The starting design is a nanobody set against a bacterial DUF4336 domain-containing protein.

Starting design: EVQLLESGGGEVQPGGSLRLSCAASGFTASRWAMSWYRQAPGKQREWVSVIHKRGGIYYAESVKGRFTISRDNAKNTLYLQMSSLRAEDTAVYYCTSVDTSYTPGSELGFYWGQGTLVTVKP

Target: MDERARGLTTFAPGVWLATDPVRILGTHLGATMAVVELADDELLVFSPVALTPERKATVQALGTVAHLYAPNTYHFMWLAEWAAAFPEARVHGPQALGDKRPDLRLDRLHDRDPLGALSQTLDEVHIDGFLLEESVLVHRPSKTLLVADLVHNIGRPQHWWTKTYSRMMGFYDRVALSRVLRWTAFRDPAAARRSLAQLATCDFDRLVVGHGQPLENGARNALEAAYRWLPEKRALALPPPRVSRRSYCG

Predicted structure:
């Protein structure tokens, strides 16, 4: 496994990826950032990884970094350095991240505030009832769904412990959520299922995940399979969605 | 083969002007993003200016109002017109380009020239 930070790679029209190595419980899991093209030469950086000189030069050449996006309460490690390098960029994150790190500037709360002009290019769905307070994006021009921890796609890892761990947790060679996350991460599984139903109305076929390999096609079927285990029964009455535009994807 | 060749560096007095050129070959300059970077002695390389593939032009705050980036498509050449030069502008200046062509799975091609030295005498 290559341990050095890598530059950006092309994934889809207007979508570029960078992956850093990360180790969780001795496993070799990658952390993936997505850079997506918006209108007017603007870029959104989803789930930033380390800001190397090569990455900085490349994103500045691709467009204006106008948005930095922390998709949940865990994918924010590098957010401050990106915000310092691009001080005019708007920083997006969940309310809970603002509570956890009041020192971080958050210009928009993706679980509270409307998407605004970004809805011209993106659909946004906040996953209610998910402990990590994750919001996901669909980049409509490329039909690409961007997630952080909603699903993983580790594939067939070569490292022996990563292979053993992924088999034990149920995501070896499949798009899935680890057994630990299934059991621990959903405060309200019925609310999460409603959010996933809203996401299913969006137009996507590609998938970028925070950990593992992206999918160039078949993203809808993979997401549906990954979440077949959620209860279908309504639990308690759900609060209205926090993002005013998420109920319709076109 | 992509090649970038900078020229036009030299010594200049404070307040003076220079025009840097970057002759590009192996690609059509108007179709790729092109940038200027500089590296002062003992410091990290820093971004100076960019022309995006769609023609948007941007500058670092330290040079805004004093430097002008431009591109001559007929000559496949990027320029940096520097004016009101200061001692702090002393650096090796590098031309860069980024291949923004869509090829799934490919790492983006980021290319550097060899640099041209600009010295602003005290």
């Amino acid at each position: 496994m290559d341990e050095r930070a890598r530059g950006l790679t092309t994934f889809a029209p207007g979508v570029w990826l960078a992956t850093d190595p990360v180790r969780i419980l001795g496993t070799h899991l990658g952390a993936t950032m997505a850079v997506v093209e918006l209108a007017d030469d603007e870029l959104l950086v989803f789930s930033p990884v380390a800001l190397t000189p090569e990455r900085k030069a490349t994103v500045q050449a691709l467009g204006t970094v106008a948005h930095l996006y922390a998709p949940n309460t865990y994918h924010f490690m590098w957010l401050a350095e990106w915000a310092a390098a691009f001080p005019e960029a708007r920083v997006h994150g969940p309310q809970a991240l603002g509570d956890k790190r009041p020192d971080l500037r958050l210009d928009r709360l993706h679980d509270r505030d409307p998407l605004g002009a970004l809805s011209q290019t993106l659909d946004e769905v906040h996953i209610d009832g998910f402990l990590l307070e994750e919001s996901v994006l669909v980049h409509r021009p490329s039909k690409t769904l961007l997630v952080a921890d909603l699903v993983h796609n580790i594939g067939r890892p070569q490292h022996w412990w990563t292979k053993t761990y992924s088999r034990m947790m149920g995501f070896y060679d499949r798009v899935a959520l680890s057994r630990v996350l299934r059991w621990t991460a959903f405060r309200d599984p019925a609310a999460a299922r409603r959010s996933l139903a809203q996401l299913a109305t969006c137009d996507f076929d590609r998938l970028v995940v925070g950990h593992g390999q992206p999918l160039e096609n078949g993203a809808r079927n993979a997401l549906e399979a990954a979440y077949r285990w959620l209860p279908e029964k309504r639990a308690l009455a759900l609060p209205p969605p926090r993002v005013s535009r998420r109920s319709y994807c076109g | 083969e992509v090649q970038l060749l900078e020229s036009g560096g030299g010594e200049v007095q404070p307040g003076g002007s220079l025009r840097l050129s970057c002759a590009a070959s192996g690609f059509t300059a108007s179709r790729w993003a092109m940038s200027w970077y500089r590296q002062a002695p003992g410091k990290q390389r820093e971004w100076v200016s960019v022309i995006h593939k769609r023609g948007g032009i941007y500058y670092a705050e330290s040079v805004k109002g004093r430097f002008t980036i431009s591109r001559d498509n007929a000559k496949n050449t990027l320029y940096l017109q520097m004016s009101s030069l200061r001692a702090e502008d002393t650096a090796v200046y590098y031309c860069t380009s980024v291949d923004t062509s869509y090829t799934p799975g490919s790492e983006l091609g980021f290319y550097w020239g060899q640099g041209t030295l600009v010295t602003v005498k005290p």

Every structure here is a prediction, and every effect is computed from the modelled interface rather than measured. Numbering runs sequentially along each chain, without an antibody scheme.

The binder's CDR3 lies along a target strand, where Gly105 and Ser106 form backbone hydrogen bonds with target Thr10, and Leu108 does the same with Leu8. A neighbouring target helix, including Ala57, Gln60 and Ala61, is covered by binder Ala33, Tyr37, Trp47, Val98 and Phe110. In CDR2, His52 meets the end of that helix, while Lys53 and Arg54 form salt bridges with target Glu37.

## Design 1: E107L

Carrying E107L, the binder is predicted to attach about as firmly as the starting design. In CDR3, Glu107 hydrogen-bonds to the backbone of target Gly7 and rests against Thr9, but sits near the like charge of Glu54. Leucine simply leans on Gly7. The lost hydrogen bond and the relieved repulsion may cancel, and the swap is not kept.

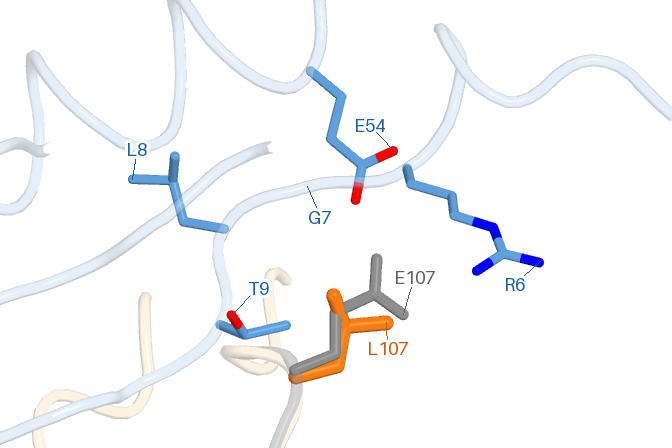
E107L beside target Gly7, Thr9 and Glu54, with the old side chain gray, the new one orange and target residues blue. Here and below, any dashes link polar atoms that lie close in one sampled model; only those that persist from model to model count as bonds in the text.

## Design 2: A33W

The predicted effect of A33W on affinity is strongly detrimental. Ala33, in CDR1, sits directly against Ala61 of the target helix. With tryptophan, the binder cannot be placed reliably, so there are no new contacts to read. A close fit between alanines probably leaves no room for an indole ring, and Ala33 stays.

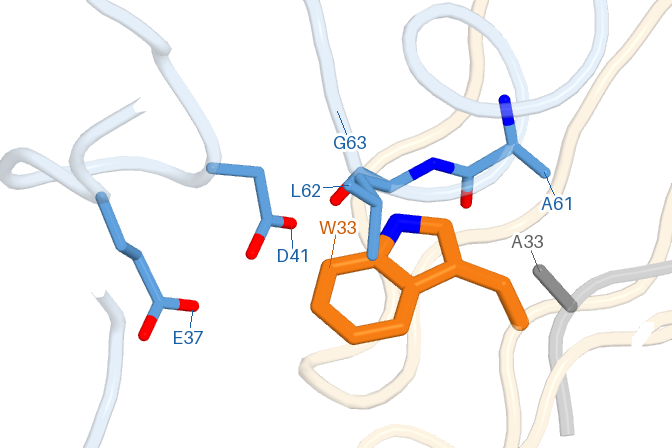
A33W with target Glu37, Asp41, Ala61, Leu62 and Gly63.

## Design 3: S101L

When S101L is introduced, the modelled complex is about as tight as before. Ser101 in CDR3 only grazes target Thr10, and leucine finds no lasting partner. Elsewhere, binder His52 gains contact with target Thr64, while binder Glu107 loses Thr9. The added hydrophobic surface seems to have nothing to cover, and the swap is dropped.

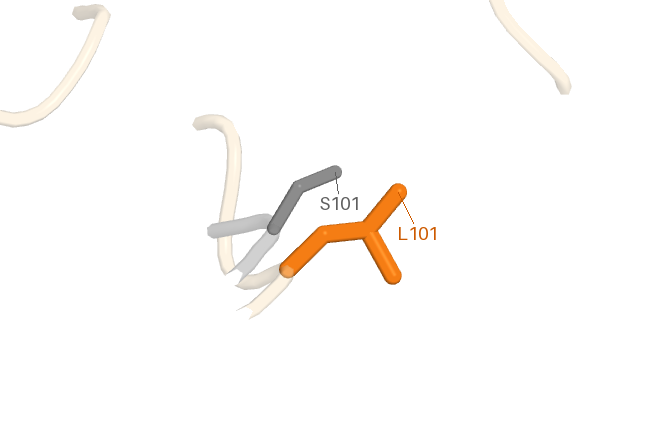
S101L, with no target residue near enough to draw.

## Design 4: Y102M

The computed outcome of Y102M for engagement of the target is essentially no change. The Tyr102 ring in CDR3 lies across target Thr10, Ala12 and Pro13, whereas methionine just brushes Thr10. The contacts do not explain why this loss costs so little. The starting design remains the best design so far.

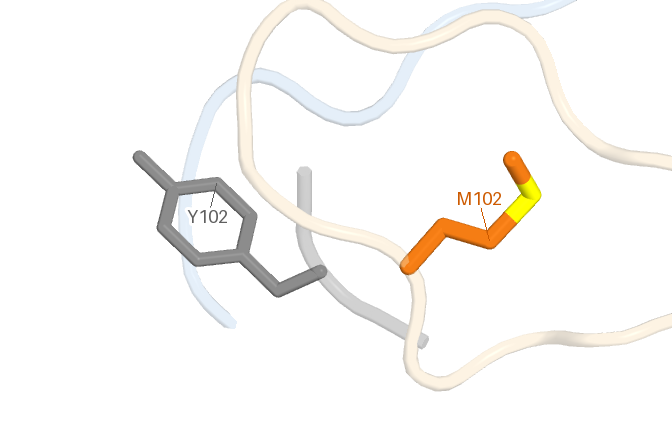
Y102M, with the old binder laid onto the new pose and no target residue near enough to draw.

## Design 5: F110I

Applied to the best design so far, F110I is predicted to favor binding. At this CDR3 position, phenylalanine and isoleucine both rest on Ala57 and Thr58 of the target helix. Since the partners are the same, the gain may come from shape, with a compact, branched side chain fitting the helix better than a flat ring. Ile110 is carried forward.

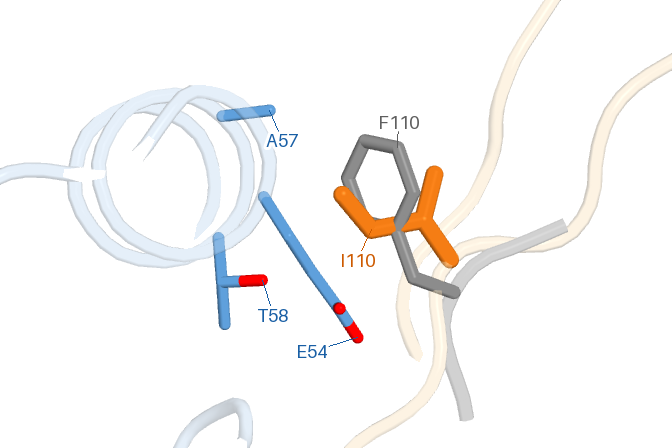
F110I with target Glu54, Ala57 and Thr58.

## Design 6: V50K

Carrying V50K, the binder is expected to hold the target with about equal firmness. Val50 in CDR2 scarcely reaches target Gln60 and Ala61, while lysine hydrogen-bonds to the backbone of Gln60 and Gly63. Binder His52 trades its contact with target Gly63 for a bond to the Leu62 backbone, and binder Tyr58 bonds to target Asp41. The cost of stripping water from lysine may offset these gains. Val50 stays.

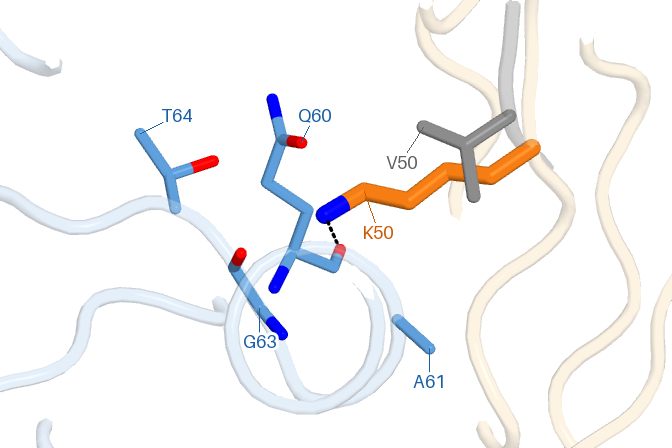
V50K with target Gln60, Ala61, Gly63 and Thr64.

## Design 7: S106E

The computed effect of S106E on affinity is beneficial. Glutamate keeps the backbone hydrogen bond that serine makes from CDR3 to target Thr10, and adds no contact of its own. Neighbouring Glu107 now settles against target Gly7, while binder Glu61 comes near the like charge of target Glu88. A subtle reseating of the loop is possible, but the contacts give no clear cause. Glu106 joins Ile110 in the best design so far.

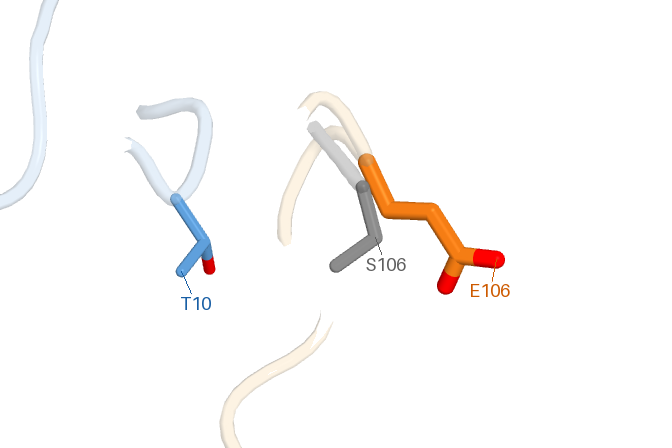
S106E with target Thr10.

## Design 8: L108N

When L108N is introduced, the predicted complex is far weaker. Leu108 in CDR3 nestles among target Trp16, Thr58 and Leu62. Asparagine keeps the backbone bond to Leu8 and adds hydrogen bonds to Thr10 and Thr58, but gives up that hydrophobic seat. Binder Tyr58 also loses target Asp41, and binder Glu107 loses its packing against Gly7 and Thr9. Extra polar bonds apparently cannot replace nonpolar burial here, so Leu108 stays.

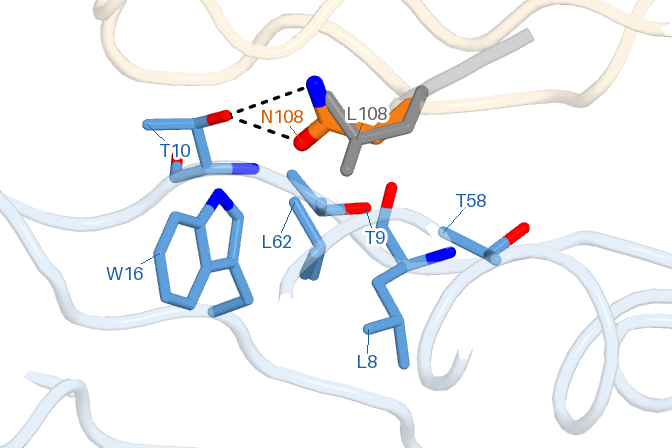
L108N with target Leu8, Thr10, Trp16, Thr58 and Leu62.

## Design 9: T100A

For engagement of the target, the modelled outcome of T100A is a loss. Thr100 in CDR3 rests against target Leu62, while alanine only skims Leu62 and Trp16. The smaller side chain probably leaves a gap beside the patch that binder Leu108 occupies. The swap is dropped.

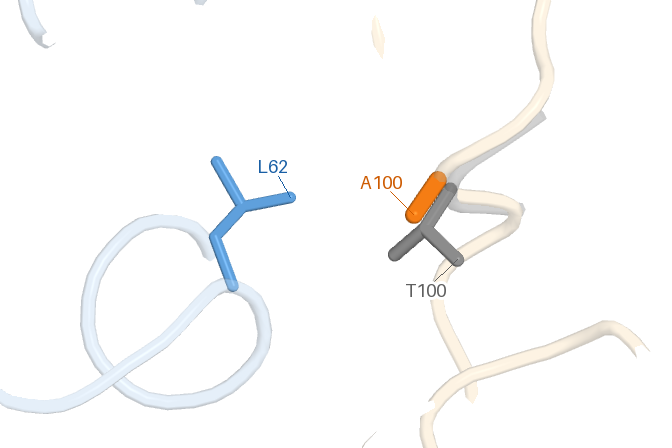
T100A with target Leu62.

## Design 10: T103R

Applied to the best design so far, T103R favors binding in the prediction. Threonine and arginine alike make only glancing contact with target Thr10 from this CDR3 position, and binder Glu107 loses its contact with target Thr9. These contacts do not account for the gain, though loop shape or longer-range electrostatics might. Arg103 is carried forward with Glu106 and Ile110.

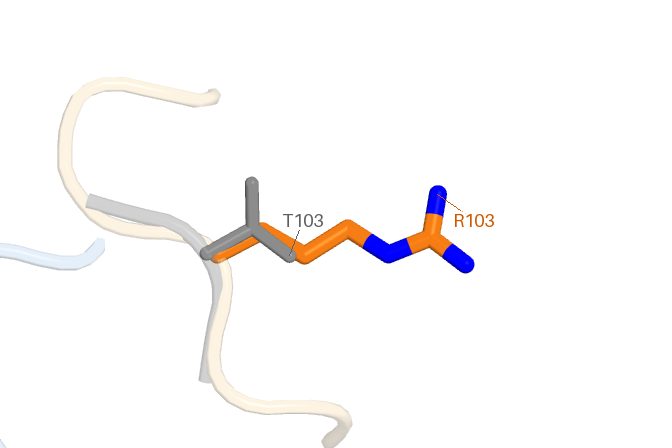
T103R, with no target residue near enough to draw.

## Design 11: I110R

Carrying I110R, the binder is predicted to attach less firmly. Ile110 now lies against target Glu54 and Ala57. Arginine keeps both, adding a salt bridge to Glu54 and a hydrogen bond to the Ala57 backbone. Binder Glu107 is no longer close to Glu54, but binder Tyr58 loses target Asp41. Taken with the phenylalanine result, this suggests that a compact hydrophobic fit matters more here than charge pairing. Ile110 stays.

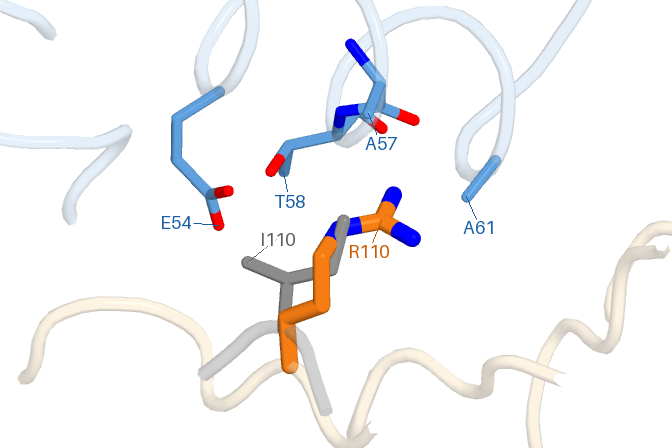
I110R with target Glu54, Ala57, Thr58 and Ala61.

## Design 12: G109Y

No real effect on affinity is expected from G109Y. Although it lies between Leu108 and Ile110 in CDR3, this position makes no persistent target contact as either glycine or tyrosine. The ring probably points away from the interface, and the swap is not kept.

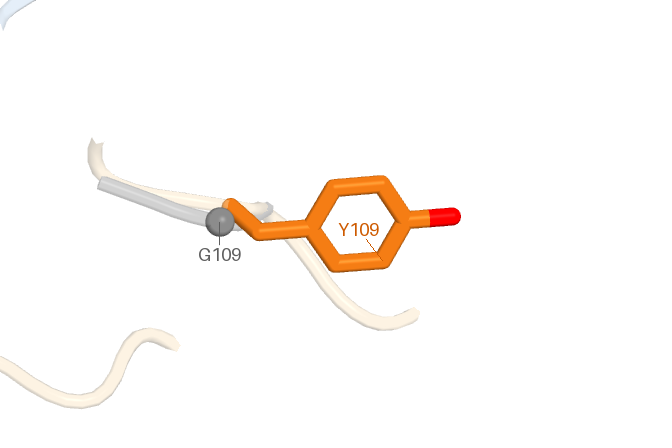
G109Y, with no target residue near enough to draw.

## Design 13: T100S

With T100S introduced, the computed complex is much weaker. In the best design so far, binder Thr100 makes only light contact with target Leu62. Serine does the same, while binder Tyr58 loses target Asp41. So small a change in contacts hardly explains so large a drop. Because alanine also fares worse, threonine's branched shape may be bracing CDR3 in a way that a hydroxyl alone cannot. Thr100 stays.

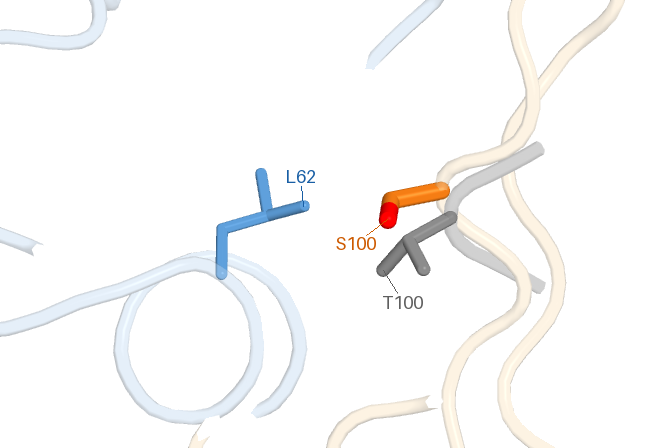
T100S with target Leu62.

## Design 14: R54A

The predicted outcome of R54A for engagement of the target is no appreciable change. Arg54 in CDR2 forms a salt bridge with target Glu37, whereas alanine merely grazes Asp41. The bridge may be exposed to water, where opposite charges gain little by pairing. The swap is not kept.

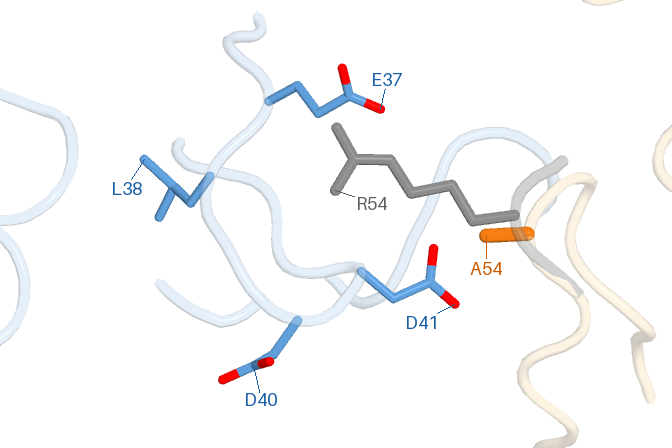
R54A with target Glu37, Leu38, Asp40 and Asp41.

## The resulting design

The best design overall carries T103R/S106E/F110I: EVQLLESGGGEVQPGGSLRLSCAASGFTASRWAMSWYRQAPGKQREWVSVIHKRGGIYYAESVKGRFTISRDNAKNTLYLQMSSLRAEDTAVYYCTSVDTSYRPGEELGIYWGQGTLVTVKP

It is predicted to bind far better than the starting design, and its interface is modelled with confidence.

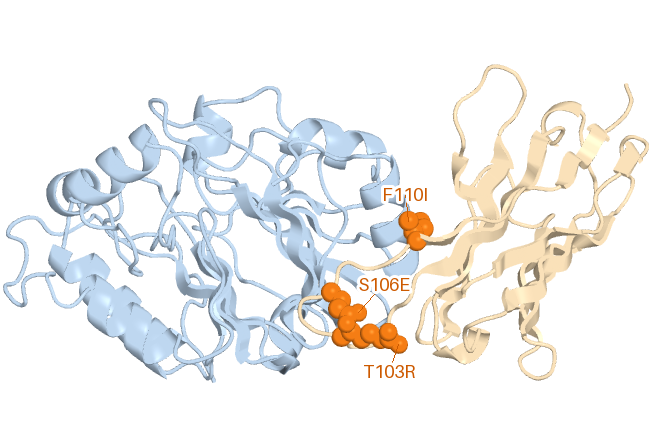
The whole final complex, with the target pale blue, the binder pale orange and the T103R/S106E/F110I side chains as orange spheres.

## What this target wants

The predictions favor a CDR3 that pairs its backbone with target Leu8 and Thr10 while seating hydrophobic side chains against the adjacent helix. On the binder, that means leucine at 108 against target Trp16, Thr58 and Leu62, a compact isoleucine at 110 against Glu54 and Ala57, threonine at 100 beside Leu62, and a small residue at 33 opposite Ala61. Binder Arg103 and Glu106 are also favored, for reasons the contacts leave open.

The predictions argue against great bulk at binder position 33, trimming Thr100, and exchanging the hydrophobic side chains at 108 or 110 for polar ones, even when new hydrogen bonds or a salt bridge appear. Binder positions 50, 54, 101, 102, 107 and 109 each tolerate the swap tried, with no predicted gain.